Scientist: The target is an acyl dehydratase from Acetobacteraceae, with this sequence: MATGRYTSDLEEGDRLGPVEVVISPFQVREYCHANEMHQPCFQDDPNPIVPPSMAHLEKLRFYTLYCPEGCGPNARVHYTFDVRWHGALRAGTPLAVEGVVRSRSMKRGREYMDVDITMREKATGRLLVEYRDTVCLSYREAAKDAA

The starting minibinder is: DDDEEFVFLVLGVNPRDPDVRLRRRGDKPILDFYSDGDEPAKRIVIERLPNDDGDPFVFAARVTFSDDPDFDDD

Predicted starting complex, target first:
Amino acid sequence: MATGRYTSDLEEGDRLGPVEVVISPFQVREYCHANEMHQPCFQDDPNPIVPPSMAHLEKLRFYTLYCPEGCGPNARVHYTFDVRWHGALRAGTPLAVEGVVRSRSMKRGREYMDVDITMREKATGRLLVEYRDTVCLSYREAAKDAA
Amino acid sequence: DDDEEFVFLVLGVNPRDPDVRLRRRGDKPILDFYSDGDEPAKRIVIERLPNDDGDPFVFAARVTFSDDPDFDDD
């Protein structure tokens, strides 16, 4: 299981998770209230459909489990991600979340890290959502060497 | 509209936020975030990828942020 202070401490091939995540009906209710999301599907009893954006937030939280101080001192925010959803997620469904660092590479003087993250129904293994993140890390190798 | 709902679902950005403007570049929705001025402080491009399932919870998207060095390469 890989870990680091920053996301930029991870290396190609490092695996994150699996960890269990449950988005509760209460969490959906609080999220929808705070964001004024009133679509009936998010209000259903007893297990509403989870807004897809809540899974995005769980993805961000997943990174903090392994890299609690963020992307890095010279890192930039996420600059691109692809997401693919394969069906609705019901609140209360246990998820298995796991990730892998696919690569680290240089592009025009900047370092980028590609990370794949999947969320599956824990009981069945059914893939619900997958992310391919590209994170811009540090492009100041001279500063890194001087430290 | 449909672009507003999609953006809300993918990113959780409230379309009624007075500091957010939803625009289009060709067929791609663009979110401009304003802070204090008439130029946006941040821009996000959302590309909805092909999906023929008909289920609103079966979809794909690519999200690109304005501070991405390749932001204007399309």
């Amino acid at each position: 299981m890989a870990t680091g202070r920053y996301t930029s401490d991870l290396e190609e091939g490092d695996r994150l998770g699996p960890v269990e995540v449950v988005i509760s009906p209460f969490q959906v209710r609080e999220y929808c209230h705070a964001n004024e999301m009133h679509q009936p599907c998010f209000q259903d009893d007893p297990n509403p459909i989870v807004p897809p954006s809540m899974a995005h937030l769980e993805k961000l939280r997943f990174y903090t489990l392994y890299c609690p101080e963020g992307c890095g001192p010279n890192a930039r925010v996420h600059y691109t991600f692809d997401v693919r959803w394969h069906g609705a997620l019901r609140a209360g469904t246990p998820l298995a979340v796991e990730g892998v660092v696919r690569s680290r590479s240089m592009k025009r003087g900047r370092e980028y890290m590609d990370v794949d993250i999947t969320m599956r129904e824990k009981a069945t293994g059914r893939l619900l959502v997958e992310y391919r993140d590209t994170v811009c890390l540090s492009y100041r190798e001279a500063a890194k060497d001087a430290a | 509209d449909d672009d507003e709902e999609f953006v809300f679902l993918v990113l959780g950005v409230n379309p009624r936020d007075p500091d957010v403007r939803l625009r289009r570049r060709g067929d791609k929705p663009i979110l401009d975030f304003y802070s204090d001025g008439d130029e946006p402080a941040k821009r996000i491009v959302i590309e909805r990828l092909p999906n023929d399932d008909g289920d609103p919870f079966v979809f794909a998207a690519r999200v690109t942020f304005s501070d991405d060095p390749d932001f204007d390469d399309d």

Colleague: All structures and binding outcomes here are computed predictions, not laboratory measurements.

Scientist: What does G54D/F59H do for the binder in the first round?

Colleague: It is predicted to strengthen binding, and both edits carry forward. On binder strand 4, His59 keeps phenylalanine's packing and backbone hydrogen bond with target Trp85 but leaves target Pro52. Binder loop position 54 has no lasting contact before or after. Elsewhere, binder Val10 gains contacts with target His56 and Trp85. Neither edit can take the credit alone.

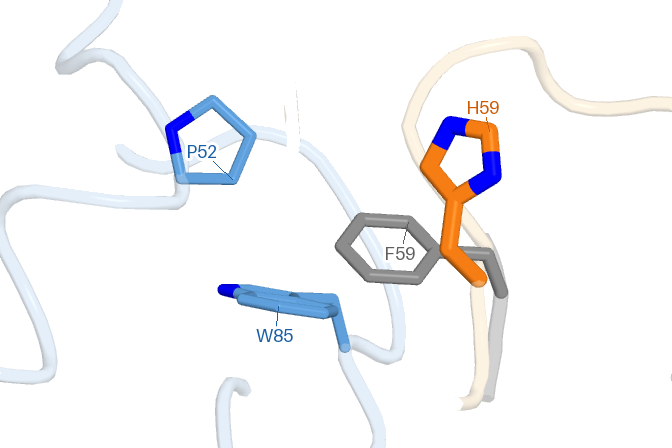
F59H is shown with the old side chain in gray, the new one in orange, and target Pro52 and Trp85 in blue. The close-ups each come from a single predicted structure, whose polar contacts are dashed; the text goes by what most predictions agree on, which may be fewer bonds.

Scientist: How does N51E/A61R compare with the best design so far?

Colleague: It ranks far lower. Binder loop position 51 stays out of steady contact, and Arg61 keeps alanine's backbone bond to target Val83. Binder Val10 loses target His56 and Trp85, but the edited residues' own contacts don't explain the drop.

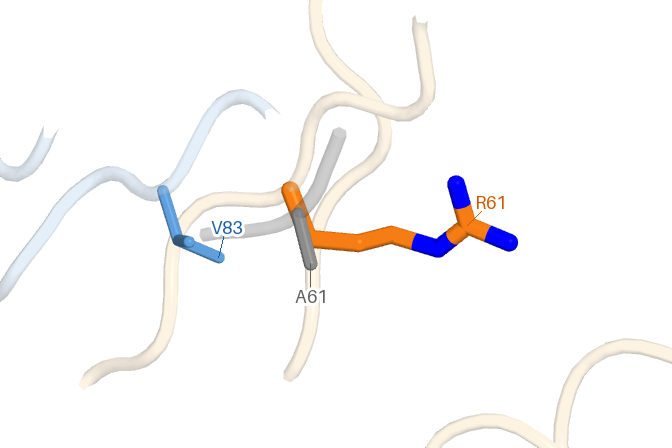
A61R is shown beside target Val83.

Scientist: What about D73E, near the binder's C-terminus?

Colleague: Predicted binding is about the same, so Asp73 stays. Its salt bridge to target Arg108 disappears with glutamate, which suggests that this pairing contributes little.

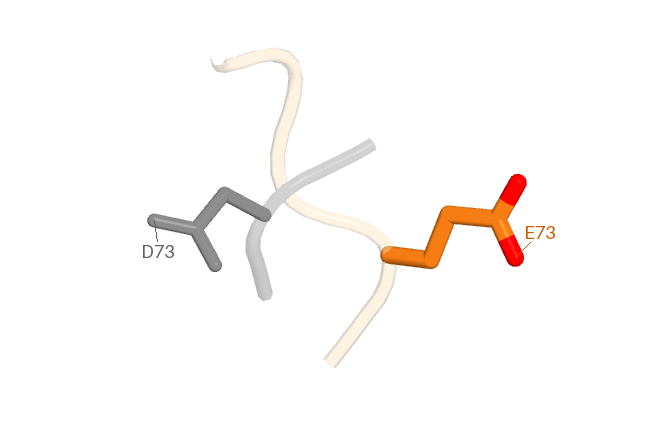
D73E is shown with the old binder laid onto the new pose.

Scientist: And F57N, in the loop before strand 4?

Colleague: Predicted affinity falls. Binder Phe57 nestles among target Phe42, Ile49, Pro52, Gly87 and Ala88, whereas asparagine only grazes target Trp85. A small polar amide is probably a poor substitute for a ring on this largely nonpolar patch.

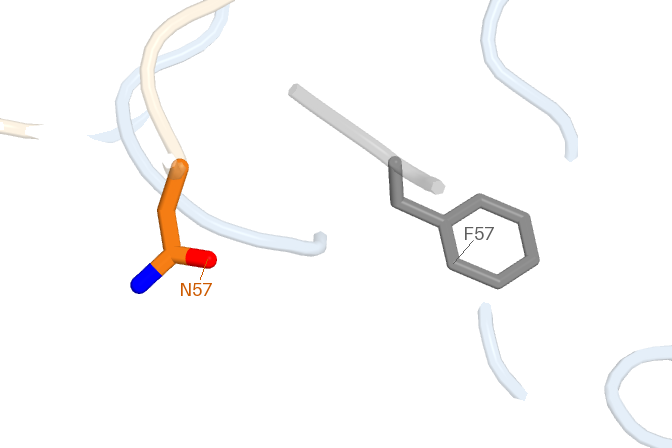
F57N is shown with the old binder superimposed on the new pose.

Scientist: What happens with V63Y, on strand 4?

Colleague: It is predicted to weaken binding. Tyrosine keeps valine's backbone bond and packing with target Phe81 and also reaches target Val83. However, binder Leu9 loses target Pro52 and Ser53, so accommodating the larger ring may shift the binder elsewhere.

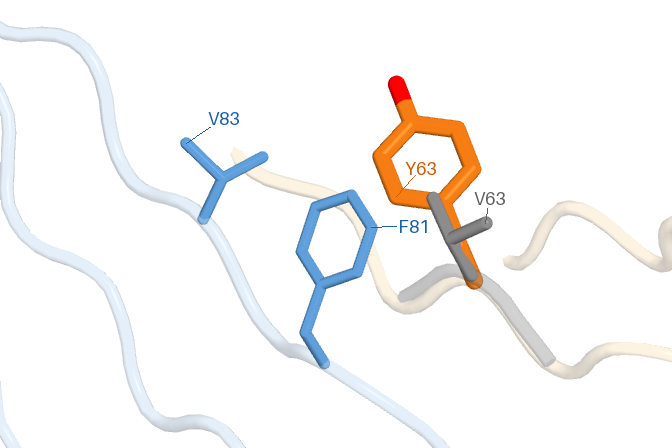
V63Y appears with target Phe81 and Val83.

Scientist: How does the round with L9F/R62I go?

Colleague: Predicted binding is much weaker. In binder helix 1, Leu9 rests against target Phe42 and Pro52 and makes a backbone bond to target Ser53; phenylalanine keeps only Phe42 of these and adds target Gln39. On binder strand 4, Ile62 cannot make arginine's salt bridge to target Asp82. Either change could contribute.

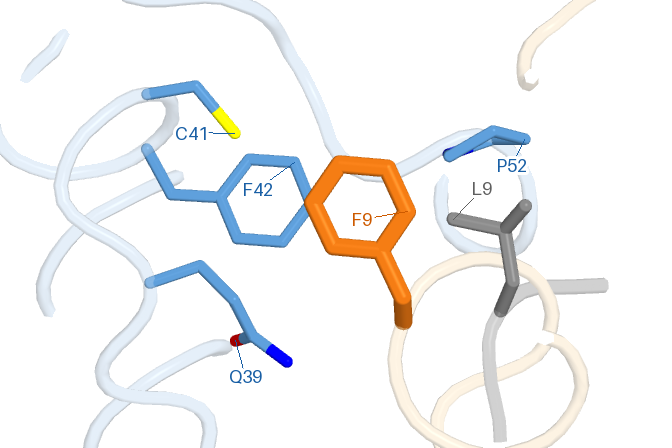
L9F is shown among target Gln39, Cys41, Phe42 and Pro52.

Scientist: What does V58Y do?

Colleague: The design ranks lower. Binder loop residue Val58 lies against target His86, while tyrosine only skims target Trp85, Gly87 and Ala88. Binder Phe57 also loses target Ile49, Gly87 and Ala88, so the added bulk may unsettle its neighbour.

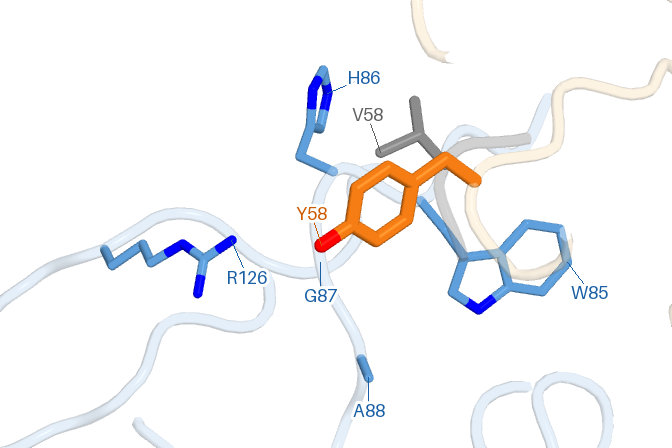
V58Y is shown with target Trp85, His86, Gly87, Ala88 and Arg126.

Scientist: What about D73W?

Colleague: Predicted affinity is essentially unchanged, and the edit is not kept. Like glutamate, tryptophan gives up the bridge to target Arg108 and finds no stable partner, again suggesting that this binder position matters little.

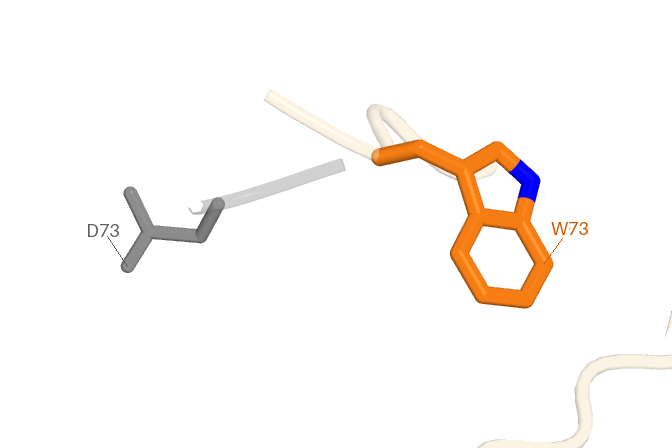
D73W is shown with the old binder overlaid on the new pose.

Scientist: And L11P/P69D?

Colleague: The pair is predicted to destabilize the complex greatly. Binder Pro11 meets target His56 and Leu57, where leucine made only glancing contact, but proline lacks an amide hydrogen and may distort helix 1. In the binder's tail, Asp69 loses proline's packing against target Arg110, Cys136 and Tyr139. The two effects can't be separated.

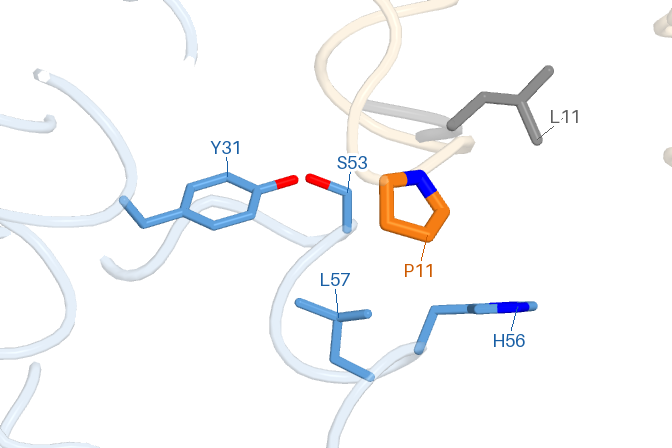
L11P is shown near target Tyr31, Ser53, His56 and Leu57, with the old binder laid onto the new pose.

Scientist: How does R62M fare?

Colleague: Predicted binding is weaker. Methionine is long but uncharged, so the salt bridge to target Asp82 goes, leaving faint contact with that residue and target Thr80 and Phe81. Together with the isoleucine variant, this suggests that the positive charge is useful.

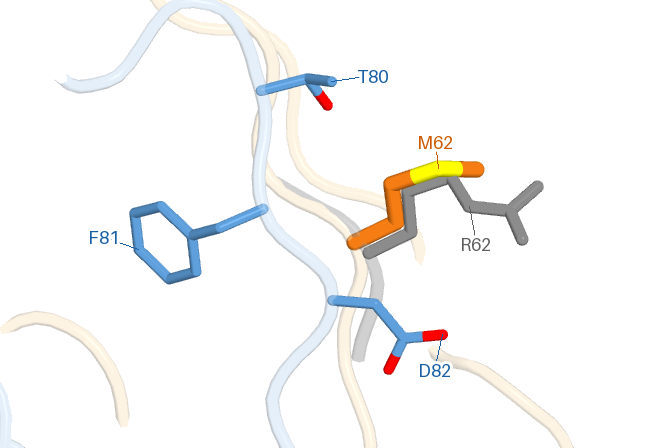
R62M appears beside target Thr80, Phe81 and Asp82.

Scientist: What comes of G12S/V58Y?

Colleague: Predicted affinity falls sharply. Binder loop residue Gly12 only brushes the target, whereas serine hydrogen-bonds to target Tyr31 and Ser53. Binder Tyr58 trades target His86 for Pro52, Trp85, Gly87 and Ala88, and binder Leu9 loses its backbone bond to target Ser53. Since V58Y alone costs less, serine seems to add to the harm despite its new bonds.

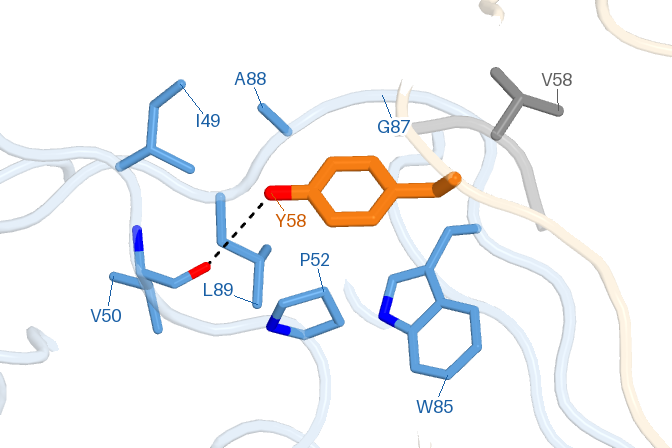
V58Y is shown with target residues including Pro52, Trp85, Gly87 and Ala88.

Scientist: And the round with G12A/A60R?

Colleague: That design ranks much lower. Binder Ala12 presses against target Tyr31 and Asn35, where glycine hardly reaches. On strand 4, binder Arg60 lies against target Arg84 as alanine does, but brings like charges together. Repulsion there and crowding at binder position 12 are both plausible, and neither is isolated.

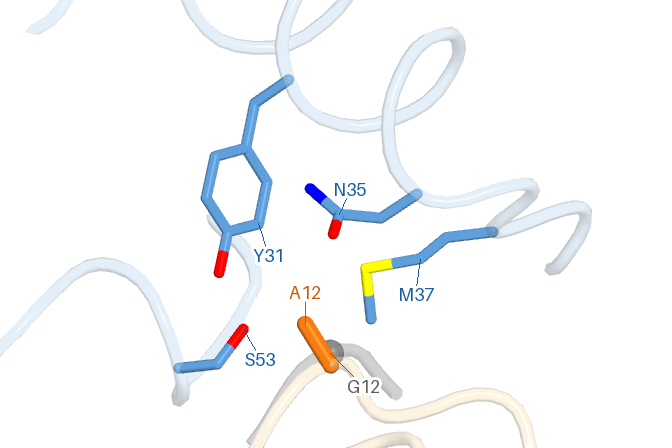
G12A is shown among target Tyr31, Asn35, Met37 and Ser53.

Scientist: What does N14V do?

Colleague: It is predicted to weaken binding considerably. Binder loop residue Asn14 lightly touches target Asn35 and Glu36, and valine has no persistent contact. So small a change in contacts doesn't account for so large a loss.

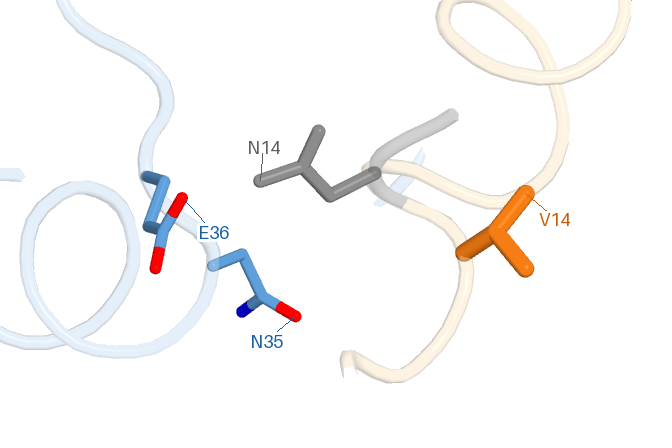
N14V appears near target Asn35 and Glu36.

Scientist: What about F65D, on strand 4?

Colleague: Predicted affinity rises, and F65D joins G54D/F59H in the best design so far. Phenylalanine lies against target Tyr79 and Phe81; aspartate instead forms a salt bridge with target Arg76. The charge pair probably suits this end of the strand better, though distant contacts also change: binder Leu9 leaves target Pro52 and Ser53 for Gln39, and binder Val10 takes up target Pro52.

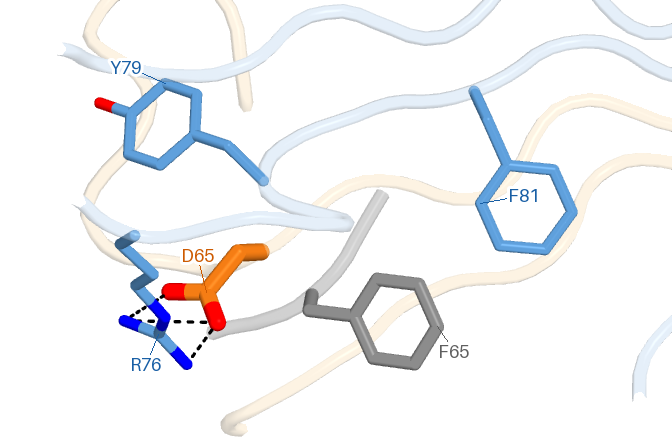
F65D is shown with target Arg76, Tyr79 and Phe81.

Scientist: How does D67M do on that background?

Colleague: Predicted binding is far weaker. In the binder's tail, Asp67 makes a salt bridge to target Arg76 and hydrogen bonds with target Tyr79 and Tyr139. Methionine holds none of these, so the carboxylate likely anchors this stretch.

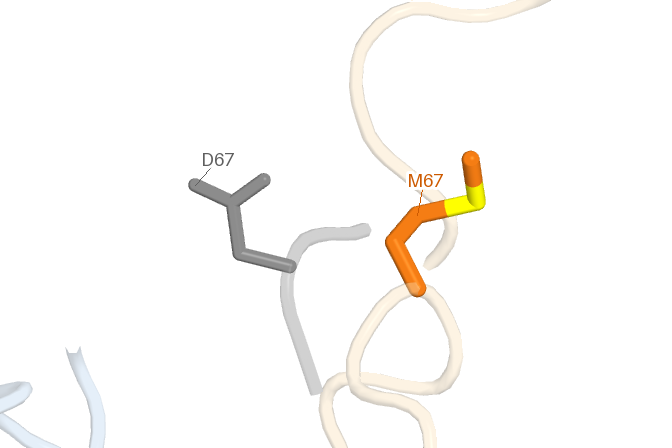
D67M is shown with the old binder superimposed on the new pose.

Scientist: And D70W?

Colleague: It is predicted to destabilize the complex. Binder Asp70 pairs with the charge of target Lys107, while tryptophan leans on that lysine and target Tyr79. The added packing apparently doesn't repay the lost salt bridge.

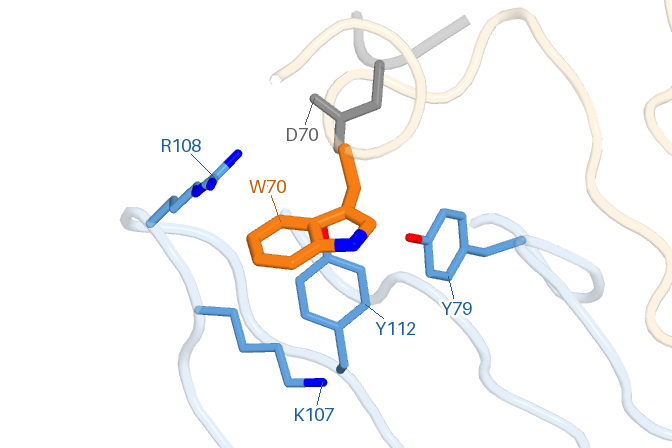
D70W is shown near target Tyr79, Lys107, Arg108 and Tyr112, with the old binder laid onto the new pose.

Scientist: What happens with D68H?

Colleague: It ranks far lower than the best design so far. Histidine still touches target Tyr79 but loses aspartate's hydrogen bonds with target Tyr79 and Thr80. A short hydrogen-bond acceptor probably fits this part of the binder's tail better than a ring.

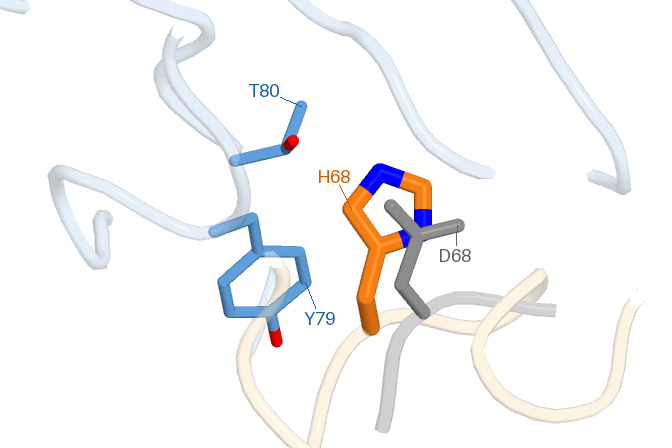
D68H appears beside target Tyr79 and Thr80.

Scientist: What about F8P/V58H?

Colleague: Predicted affinity falls. Binder Phe8 covers target Met37, which proline scarcely reaches, and proline may also strain helix 1. Binder His58 settles against target His86, which valine now only grazes. The loss at binder position 8 is a plausible cause, but the pair leaves that open.

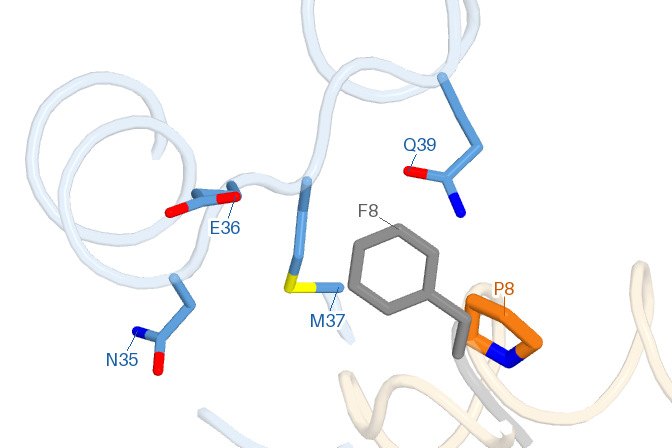
F8P is shown with target Asn35, Glu36, Met37 and Gln39.

Scientist: How does V58N/V63I turn out?

Colleague: It is predicted to weaken binding greatly. Binder Asn58 makes only marginal contact, as valine does, and binder Ile63 keeps the backbone bond and packing with target Phe81. Contacts shift around binder helix 1, but nothing at the edited sites clearly explains the result.

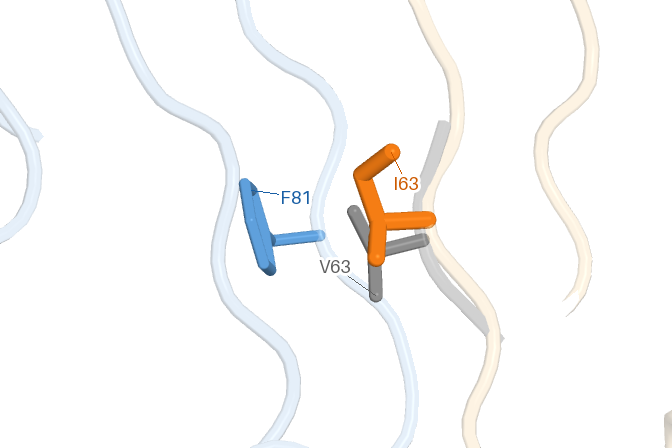
V63I is shown against target Phe81.

Scientist: Which design is best overall?

Colleague: The one carrying G54D/F59H/F65D, whose predicted binding is far stronger than the starting design's and whose interface is modelled with confidence. Its sequence is: DDDEEFVFLVLGVNPRDPDVRLRRRGDKPILDFYSDGDEPAKRIVIERLPNDDDDPFVHAARVTDSDDPDFDDD

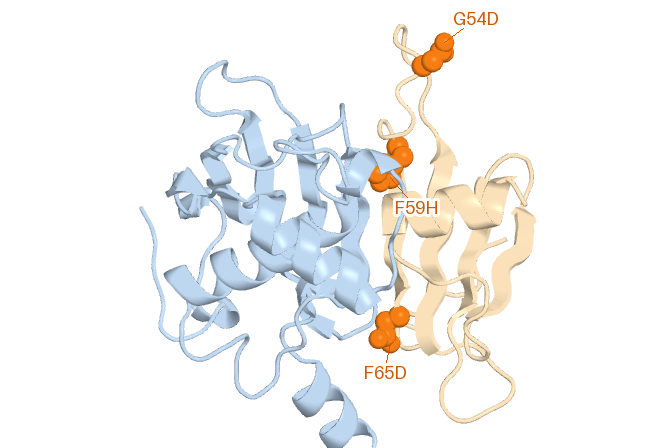
The whole final complex is shown with the target in pale blue, the binder in pale orange, and side chains that differ from the start as orange spheres.

Scientist: So what does this target want from a binder?

Colleague: The predictions favor a binder strand paired with the target's, with backbone bonds from binder His59, Ala61 and Val63 to target Trp85, Val83 and Phe81. Along it, they favor a positive side chain at binder position 62, facing target Asp82. Nonpolar groups hold one end: binder Phe57 on the patch around target Phe42, Ile49 and Pro52, and binder Phe8, Leu9 and Val10 on target Met37, Phe42 and Pro52.

At the other end, they favor short acidic side chains: binder Asp65 and Asp67 for target Arg76, binder Asp68 for target Tyr79 and Thr80, and binder Asp70 for target Lys107. Binder position 73 appears tolerant.

They disfavor replacing the binder's Asp67, Asp68 or Asp70 with larger, nonacidic residues, putting tyrosine at 58 or 63, or exchanging Asn14 for valine. Less certainly, since the evidence comes from paired edits, they favor keeping binder Gly12 and avoiding proline in helix 1 or a positive charge facing target Arg84.